A binder for this site must suit a surface where tryptophans and other apolar side chains lie among acids, amides and basic groups, so covering a hydrophobic patch also means accommodating its polar neighbours. The target was the DNA mimic protein DMP19 C-terminal domain-containing protein from Sphingobium, and the starting binder was a 94-residue helical minibinder. All structures and outcomes here were computed, and none was measured in an experiment.

Target sequence: MQQDYWQMIEPFWEAIKVNENGEAYLASVADIPTALVQLHATHLAQSEICNGGFAQFFQNYGGVLAPEAAAGFAAMGMASTAKILAEASQMLGTPYPRDWRTRHTQLDAIPVEKFDRPDSQFYDLIETEADGFQRAANRFAQKWRQQGPA

Starting binder: SSDEEELEKIIKENKELRQKLKKDIEKYKGLAEYLMELEPDELLEKIYKELEELYDEVSKIPLDDVEAFKKAYSAAFFLKDYLVSKLKYWISSQ

This is the structural model for those sequences.
Amino acid sequence: MQQDYWQMIEPFWEAIKVNENGEAYLASVADIPTALVQLHATHLAQSEICNGGFAQFFQNYGGVLAPEAAAGFAAMGMASTAKILAEASQMLGTPYPRDWRTRHTQLDAIPVEKFDRPDSQFYDLIETEADGFQRAANRFAQKWRQQGPA
Amino acid sequence: SSDEEELEKIIKENKELRQKLKKDIEKYKGLAEYLMELEPDELLEKIYKELEELYDEVSKIPLDDVEAFKKAYSAAFFLKDYLVSKLKYWISSQ
């Protein structure tokens, strides 16, 4: 049985502090290999966005990891997905607001229809780019297991 | 006044949101129980307890506290994501 990328990130579920603040998140991932941080971030980002769109993702605590998710999608060969995520993230400000309450303030100032097109693009790309997220993430995880960190 | 009408709208919407969230949390608790029957797991037990605590918290949120409902929704989704992901992994590994 080929291992699912989920098996690689499940042990870090509690260690990565998503439900606190930006400083806690960054501290919690500081000593975790970049590939695992990125894999975990892409998983949560696509789960949130596919459930309730970019607005849900940015509104929820999971929005703290948007930069890592964009880097992760790029790293697994989903460059167009990464670009849509990065562009949507920039609508909330530069630098990207890690703070949950700041994201809510910025989000409240954005007409909700501004997310219609990025949502639609993401829904298509997450299923089609690089043979879809599941397969891209599995290949990324397999490559990391075989060569170690990087 | 229009302030009173807006507050009444917020309370009505949050009352509906509370009921939906409580129903969803009960569903997630059931999923955690199902997964524990498949393979006992200390993290699943912890998540079940967190869902029980969240259910109680949601029952007590003042109906005009929009921020507290947003926090509760975010917490519930985070726990659900773990449960759904674990179920998907279990199915794919059979």

Each round changed the best design so far and was compared with it. All swaps were in the binder.

## Round 1: E67Q + Y73V

In the binder's third helix, E67 lay against target W100 and formed a salt bridge with R101, while Y73 hydrogen-bonded to target Q56. Swapping both was predicted to diminish binding sharply. Q67 kept only a hydrogen bond to R101, and V73 had no stable partner. Either the lost charge pair or the lost ring could have been responsible.

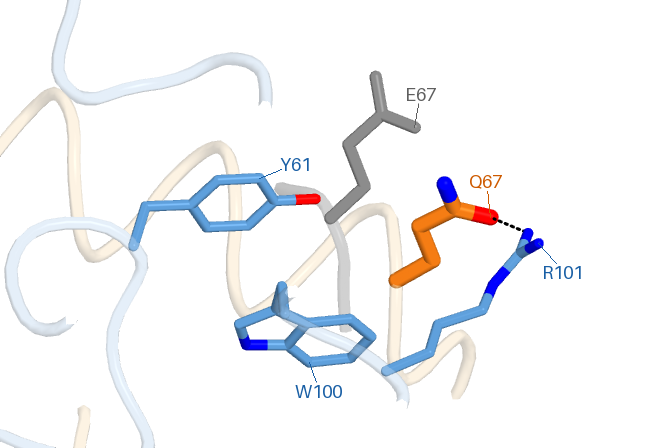
E67Q near target Y61, W100 and R101, with the old binder overlaid on the new pose; close-ups show old side chains gray, new ones orange and target residues blue. In every panel, a dashed line is a polar contact in that particular model; some don't hold up in repeat predictions, and the text doesn't count them.

## Round 2: K86E + S92V

Further along that helix, K86 formed a salt bridge with target E10, and S92 grazed target D4. The variant underperformed badly in silico and could not be placed reliably on the target. An acid facing E10 was the likely problem, although neither swap was tested alone.

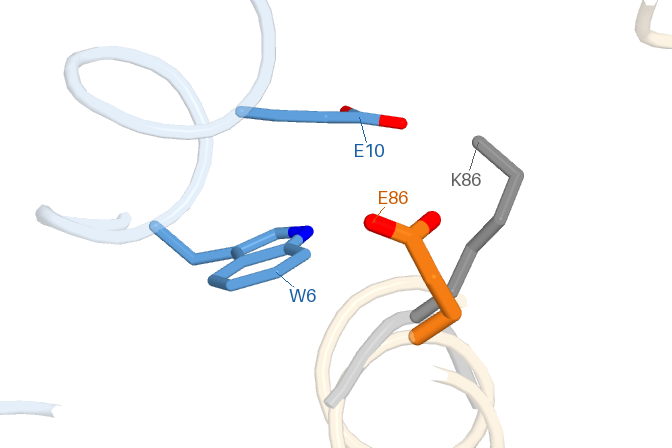
K86E near target W6 and E10, overlaid on the earlier design's pose.

## Round 3: S85E

Binder S85 touched target W6 and hydrogen-bonded to H43. Glutamate here was expected to reduce affinity. It contacted both residues but made no hydrogen bond, suggesting that a larger, charged group suited this spot poorly.

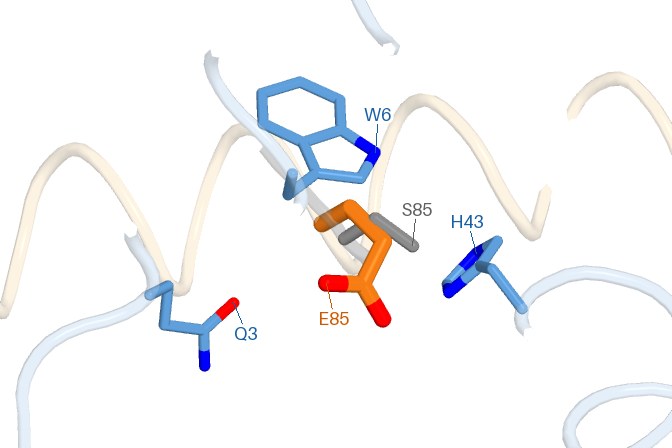
S85E with target Q3, W6 and H43.

## Round 4: Y89D

Near the binder's C-terminus, Y89 rested on target D4, W6 and Q7 and hydrogen-bonded to Q7. The swap was predicted to diminish binding greatly, and the binder's position became uncertain. Aspartate probably left W6 less covered while bringing negative charge toward D4 and E10.

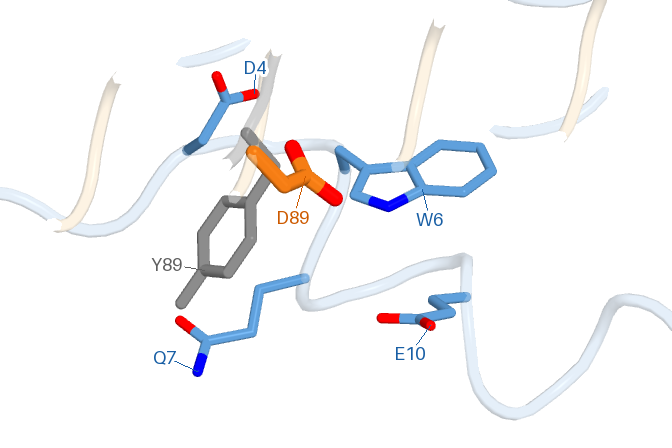
Y89D near target D4, W6, Q7 and E10, overlaid on the earlier design's pose.

## Round 5: K71V + F77K

Binder K71 lay against target W100, close to the like charge of R101. Midway along the third helix, F77 sat on target S47, E48 and N51. This pair underperformed by a wide margin in silico. V71 contacted target Y61 and W100, but K77 only skimmed N51, Q56 and N60, and binder D81 lost its hydrogen bond to H43. A flexible lysine plausibly made a poor substitute for the flat ring.

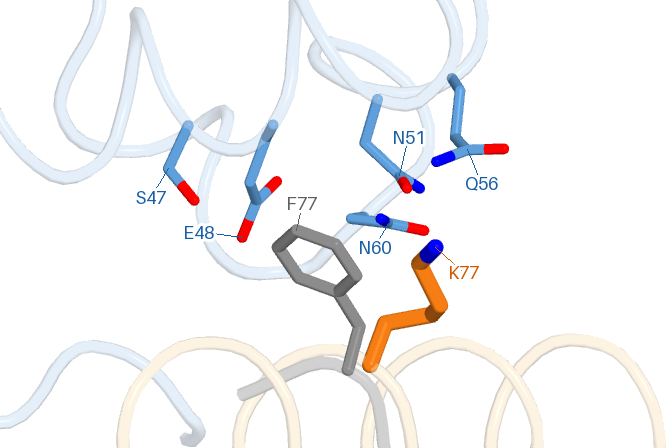
F77K with target S47, E48, N51, Q56 and N60.

## Round 6: L17I

L17, in the binder's first helix, had no consistent contact with the target. Isoleucine was predicted to boost binding and was carried forward. It made no stable contact either, but binder F78 now reached target L44. A shift in packing within the binder may have helped, though the contacts did not establish a cause.

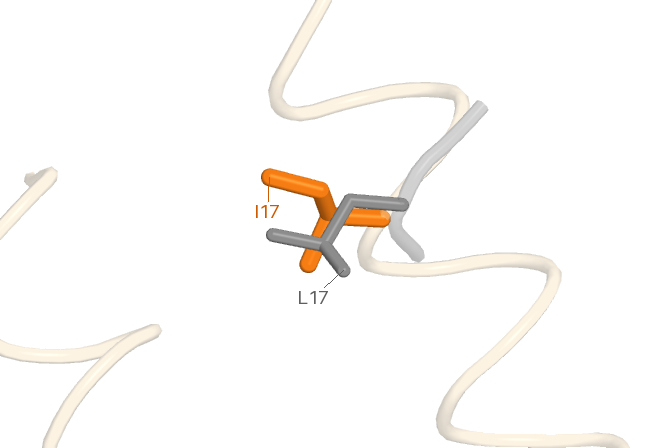
L17I, with no target residue near enough to be drawn.

## Round 7: F78T

Binder F78 nestled among target W13, V18, N19 and L44. With threonine in its place, the design underperformed in silico. T78 hydrogen-bonded to N19 but reached none of the others, so the polar bond apparently could not repay the lost hydrophobic contact.

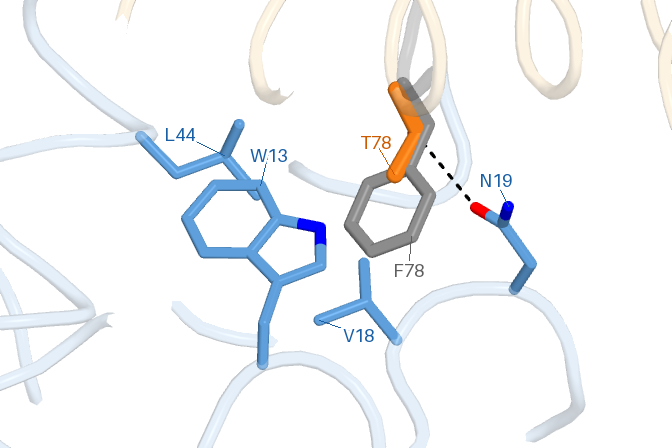
F78T with target W13, V18, N19 and L44.

## Round 8: L43E + F77L

L43, in the binder's second helix, touched target E14, and F77 covered target S47, E48 and N51. Together the swaps were expected to reduce affinity severely, and no dependable binding arrangement emerged. Repulsion from E14, loss of the ring or both could have accounted for this.

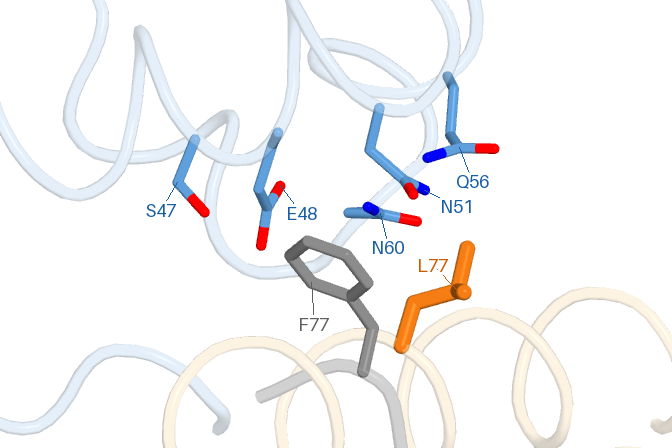
F77L with target S47, E48, N51, Q56 and N60.

## Round 9: F77Y

This swap added a hydroxyl to the binder ring lying on target S47, E48 and N51. It was predicted to diminish binding. Y77 stayed against E48 and N51 and gained hydrogen bonds to S47, including its backbone. Those bonds may not have offset the cost of fitting the hydroxyl and stripping away its water.

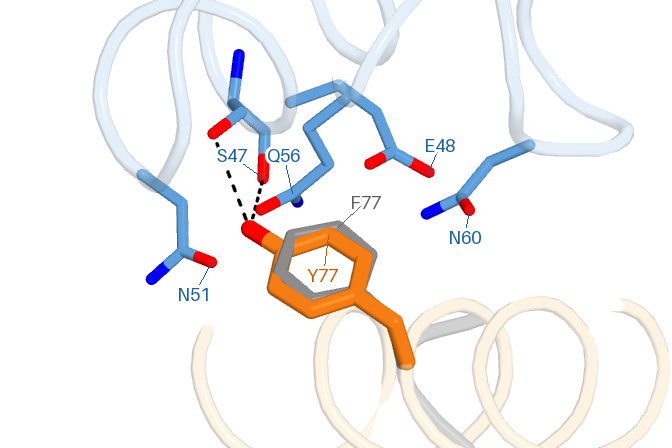
F77Y with target S47, E48, N51, Q56 and N60.

## Round 10: Y73H + Y82M

Binder Y73 contacted target Q56 and N60, hydrogen-bonding to the former. Y82 lay across target W6, E10 and W13 and hydrogen-bonded to E10. The double swap underperformed heavily in silico. H73 merely brushed its neighbours, and M82 retained the tryptophans but lost E10. Both tyrosine hydrogen bonds were gone, and either loss may have mattered.

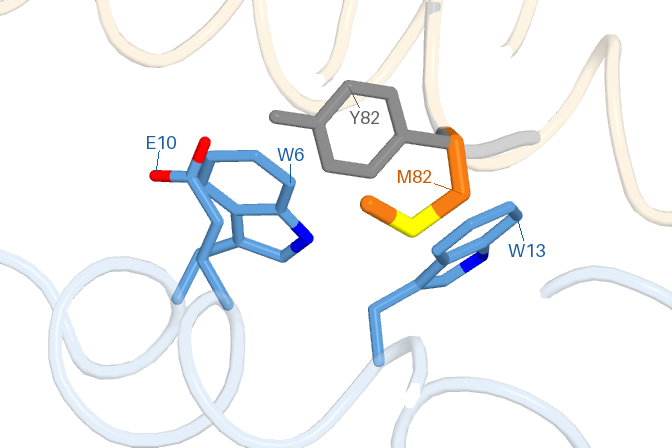
Y82M with target W6, E10 and W13.

## Round 11: Y82F

Here binder Y82 lost only the hydroxyl that bonded to target E10. The change was expected to reduce affinity. F82 still contacted W6, E10 and W13, which pointed to the hydrogen bond as useful in its own right.

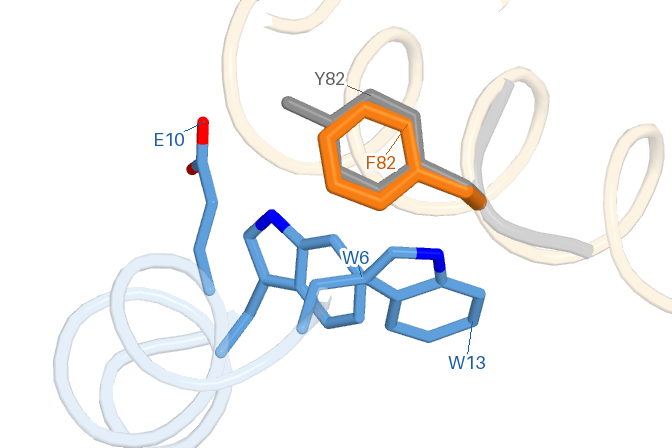
Y82F with target W6, E10 and W13.

## Round 12: A75P + S92Y

Binder A75 and S92 made only glancing contact with target N19 and D4, respectively. Replacing them was predicted to diminish binding. P75 touched target Y61 and Y92 grazed M1 and D4, while binder K70 lost Q59 and F78 lost L44. Proline may have distorted the third helix, though its effect was not isolated.

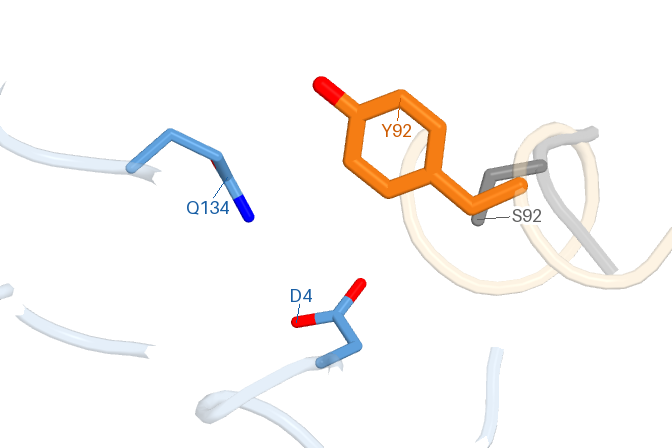
S92Y with target D4 and Q134.

## Round 13: F78V + Y89D

Binder F78 occupied the patch formed by target W13, V18, N19 and L44, while Y89 covered target D4, W6 and Q7. The combination underperformed in silico. V78 reached only N19, and D89 touched W6 but sat near the like charge of E10. Both changes probably sacrificed useful ring contacts. Why the penalty was milder than for Y89D alone on the starting binder remained unclear.

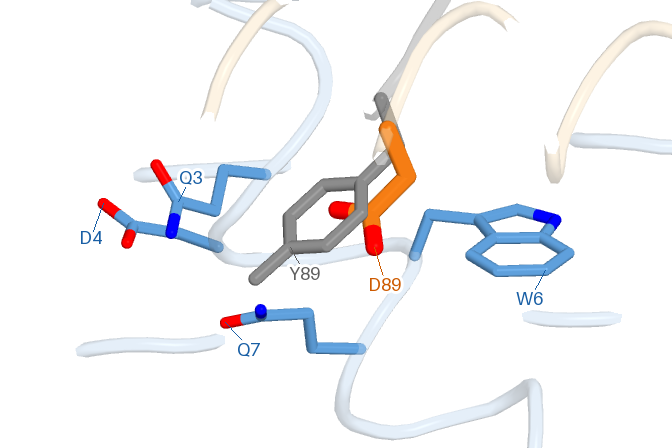
Y89D with target Q3, D4, W6 and Q7.

## Round 14: K80E

Binder K80 lay at the fringe of the interface, just reaching target N51. Reversing its charge was expected to reduce affinity. E80 found no lasting partner, and binder Y73 and F78 lost contact with N60 and L44, respectively. Extra negative charge may have been unfavorable beside this acid-bearing surface.

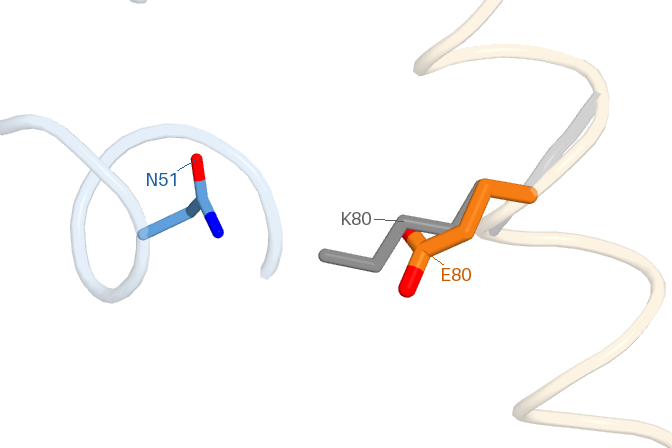
K80E with target N51.

## Round 15: K71V

Binder K71 now leaned on target Y61 and W100, still near R101. Valine alone was predicted to diminish binding. It kept both aromatic contacts and removed the like-charge pairing, although binder F78 lost L44. Valine's weaker preference for helices was a possible cause.

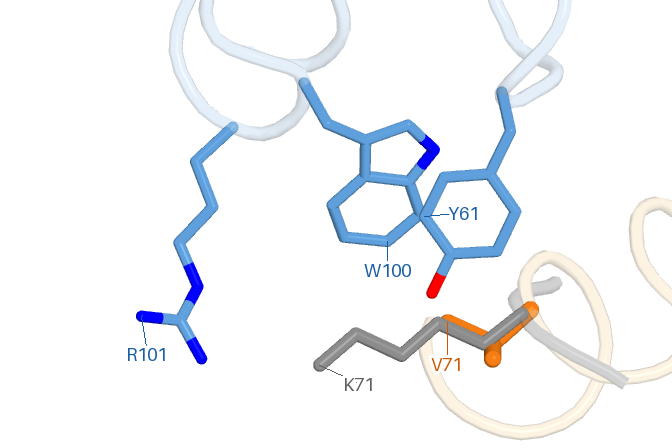
K71V with target Y61, W100 and R101.

## Round 16: K70Y + A75N

Binder K70 contacted target Q59 and H104, and A75 scarcely reached target N19. The variant outperformed the best design so far in silico, and both swaps were kept. Y70 lay against Q59 and W100, and N75 hydrogen-bonded to N19. Binder K20 and K71 gained hydrogen bonds to the target backbone at N51 and N19, respectively, while the second helix lost its contacts with E14. The new ring and the bonds to the N19 loop could each have contributed.

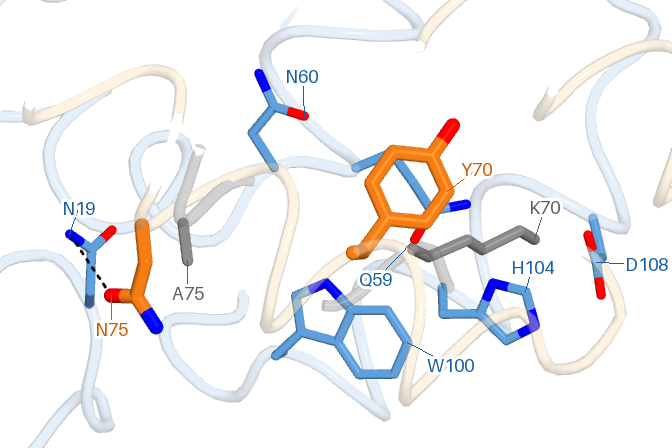
K70Y + A75N with target N19, Q59, N60, W100, H104 and D108.

## Round 17: D24Q + F77Y

D24, in the binder's first helix, had no regular target partner, while F77 rested on target S47, E48 and N51. These swaps were expected to reduce affinity markedly. Q24 remained out of contact, and Y77 again bonded to S47. Contacts with target E14 returned, but binder K20 and Y73 lost hydrogen bonds to N51, as did K71 to N19. The hydroxyl may have shifted the binder, though a role for D24Q could not be excluded.

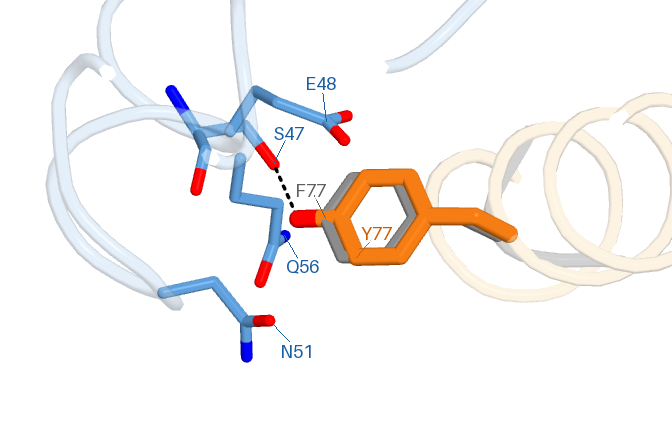
F77Y with target S47, E48, N51 and Q56.

## Round 18: P62G + F77Y

P62 sat in a binder loop without steady target contact, and F77 lay on target S47, E48 and N51. In silico, this variant greatly underperformed. G62 gained no partner, and Y77 bonded to S47. Contacts with E14 again returned as binder K20 and K71 lost their bonds to the target backbone. The recurrence implicated Y77, although glycine may also have loosened the loop.

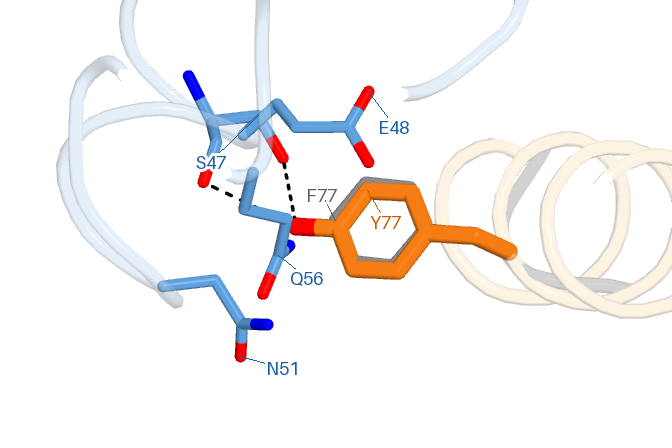
F77Y with target S47, E48, N51 and Q56.

## What the target wants from a binder

The best design overall came from round 16 and carried L17I + K70Y + A75N. It had a confidently modelled interface and was predicted to bind far better than the starting binder.

Final binder: SSDEEELEKIIKENKEIRQKLKKDIEKYKGLAEYLMELEPDELLEKIYKELEELYDEVSKIPLDDVEAFYKAYSNAFFLKDYLVSKLKYWISSQ

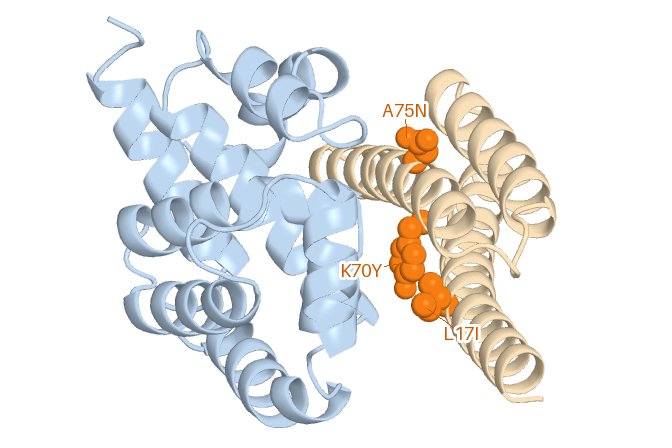
The final complex, with the target pale blue, the binder pale orange and side chains differing from the start as orange spheres.

The predictions favored an interface carried by aromatic residues along the binder's third helix. They preferred phenylalanine at 77 against target S47, E48 and N51, and at 78 against W13, V18 and L44. Tyrosine was favored at 82 and 89, covering target W6 while hydrogen-bonding to E10 and Q7, respectively. Small S85, K71, K80 and first-helix I17 were each preferred to the alternative tried.

Support for Y70 beside target W100, N75 at N19, Y73 at Q56, and the salt bridges from E67 to R101 and K86 to E10 came only from paired swaps. The predictions disfavored shrinking the aromatic residues, adding acids at 80, 85 or 89, and introducing a hydroxyl at 77, even though it made new hydrogen bonds.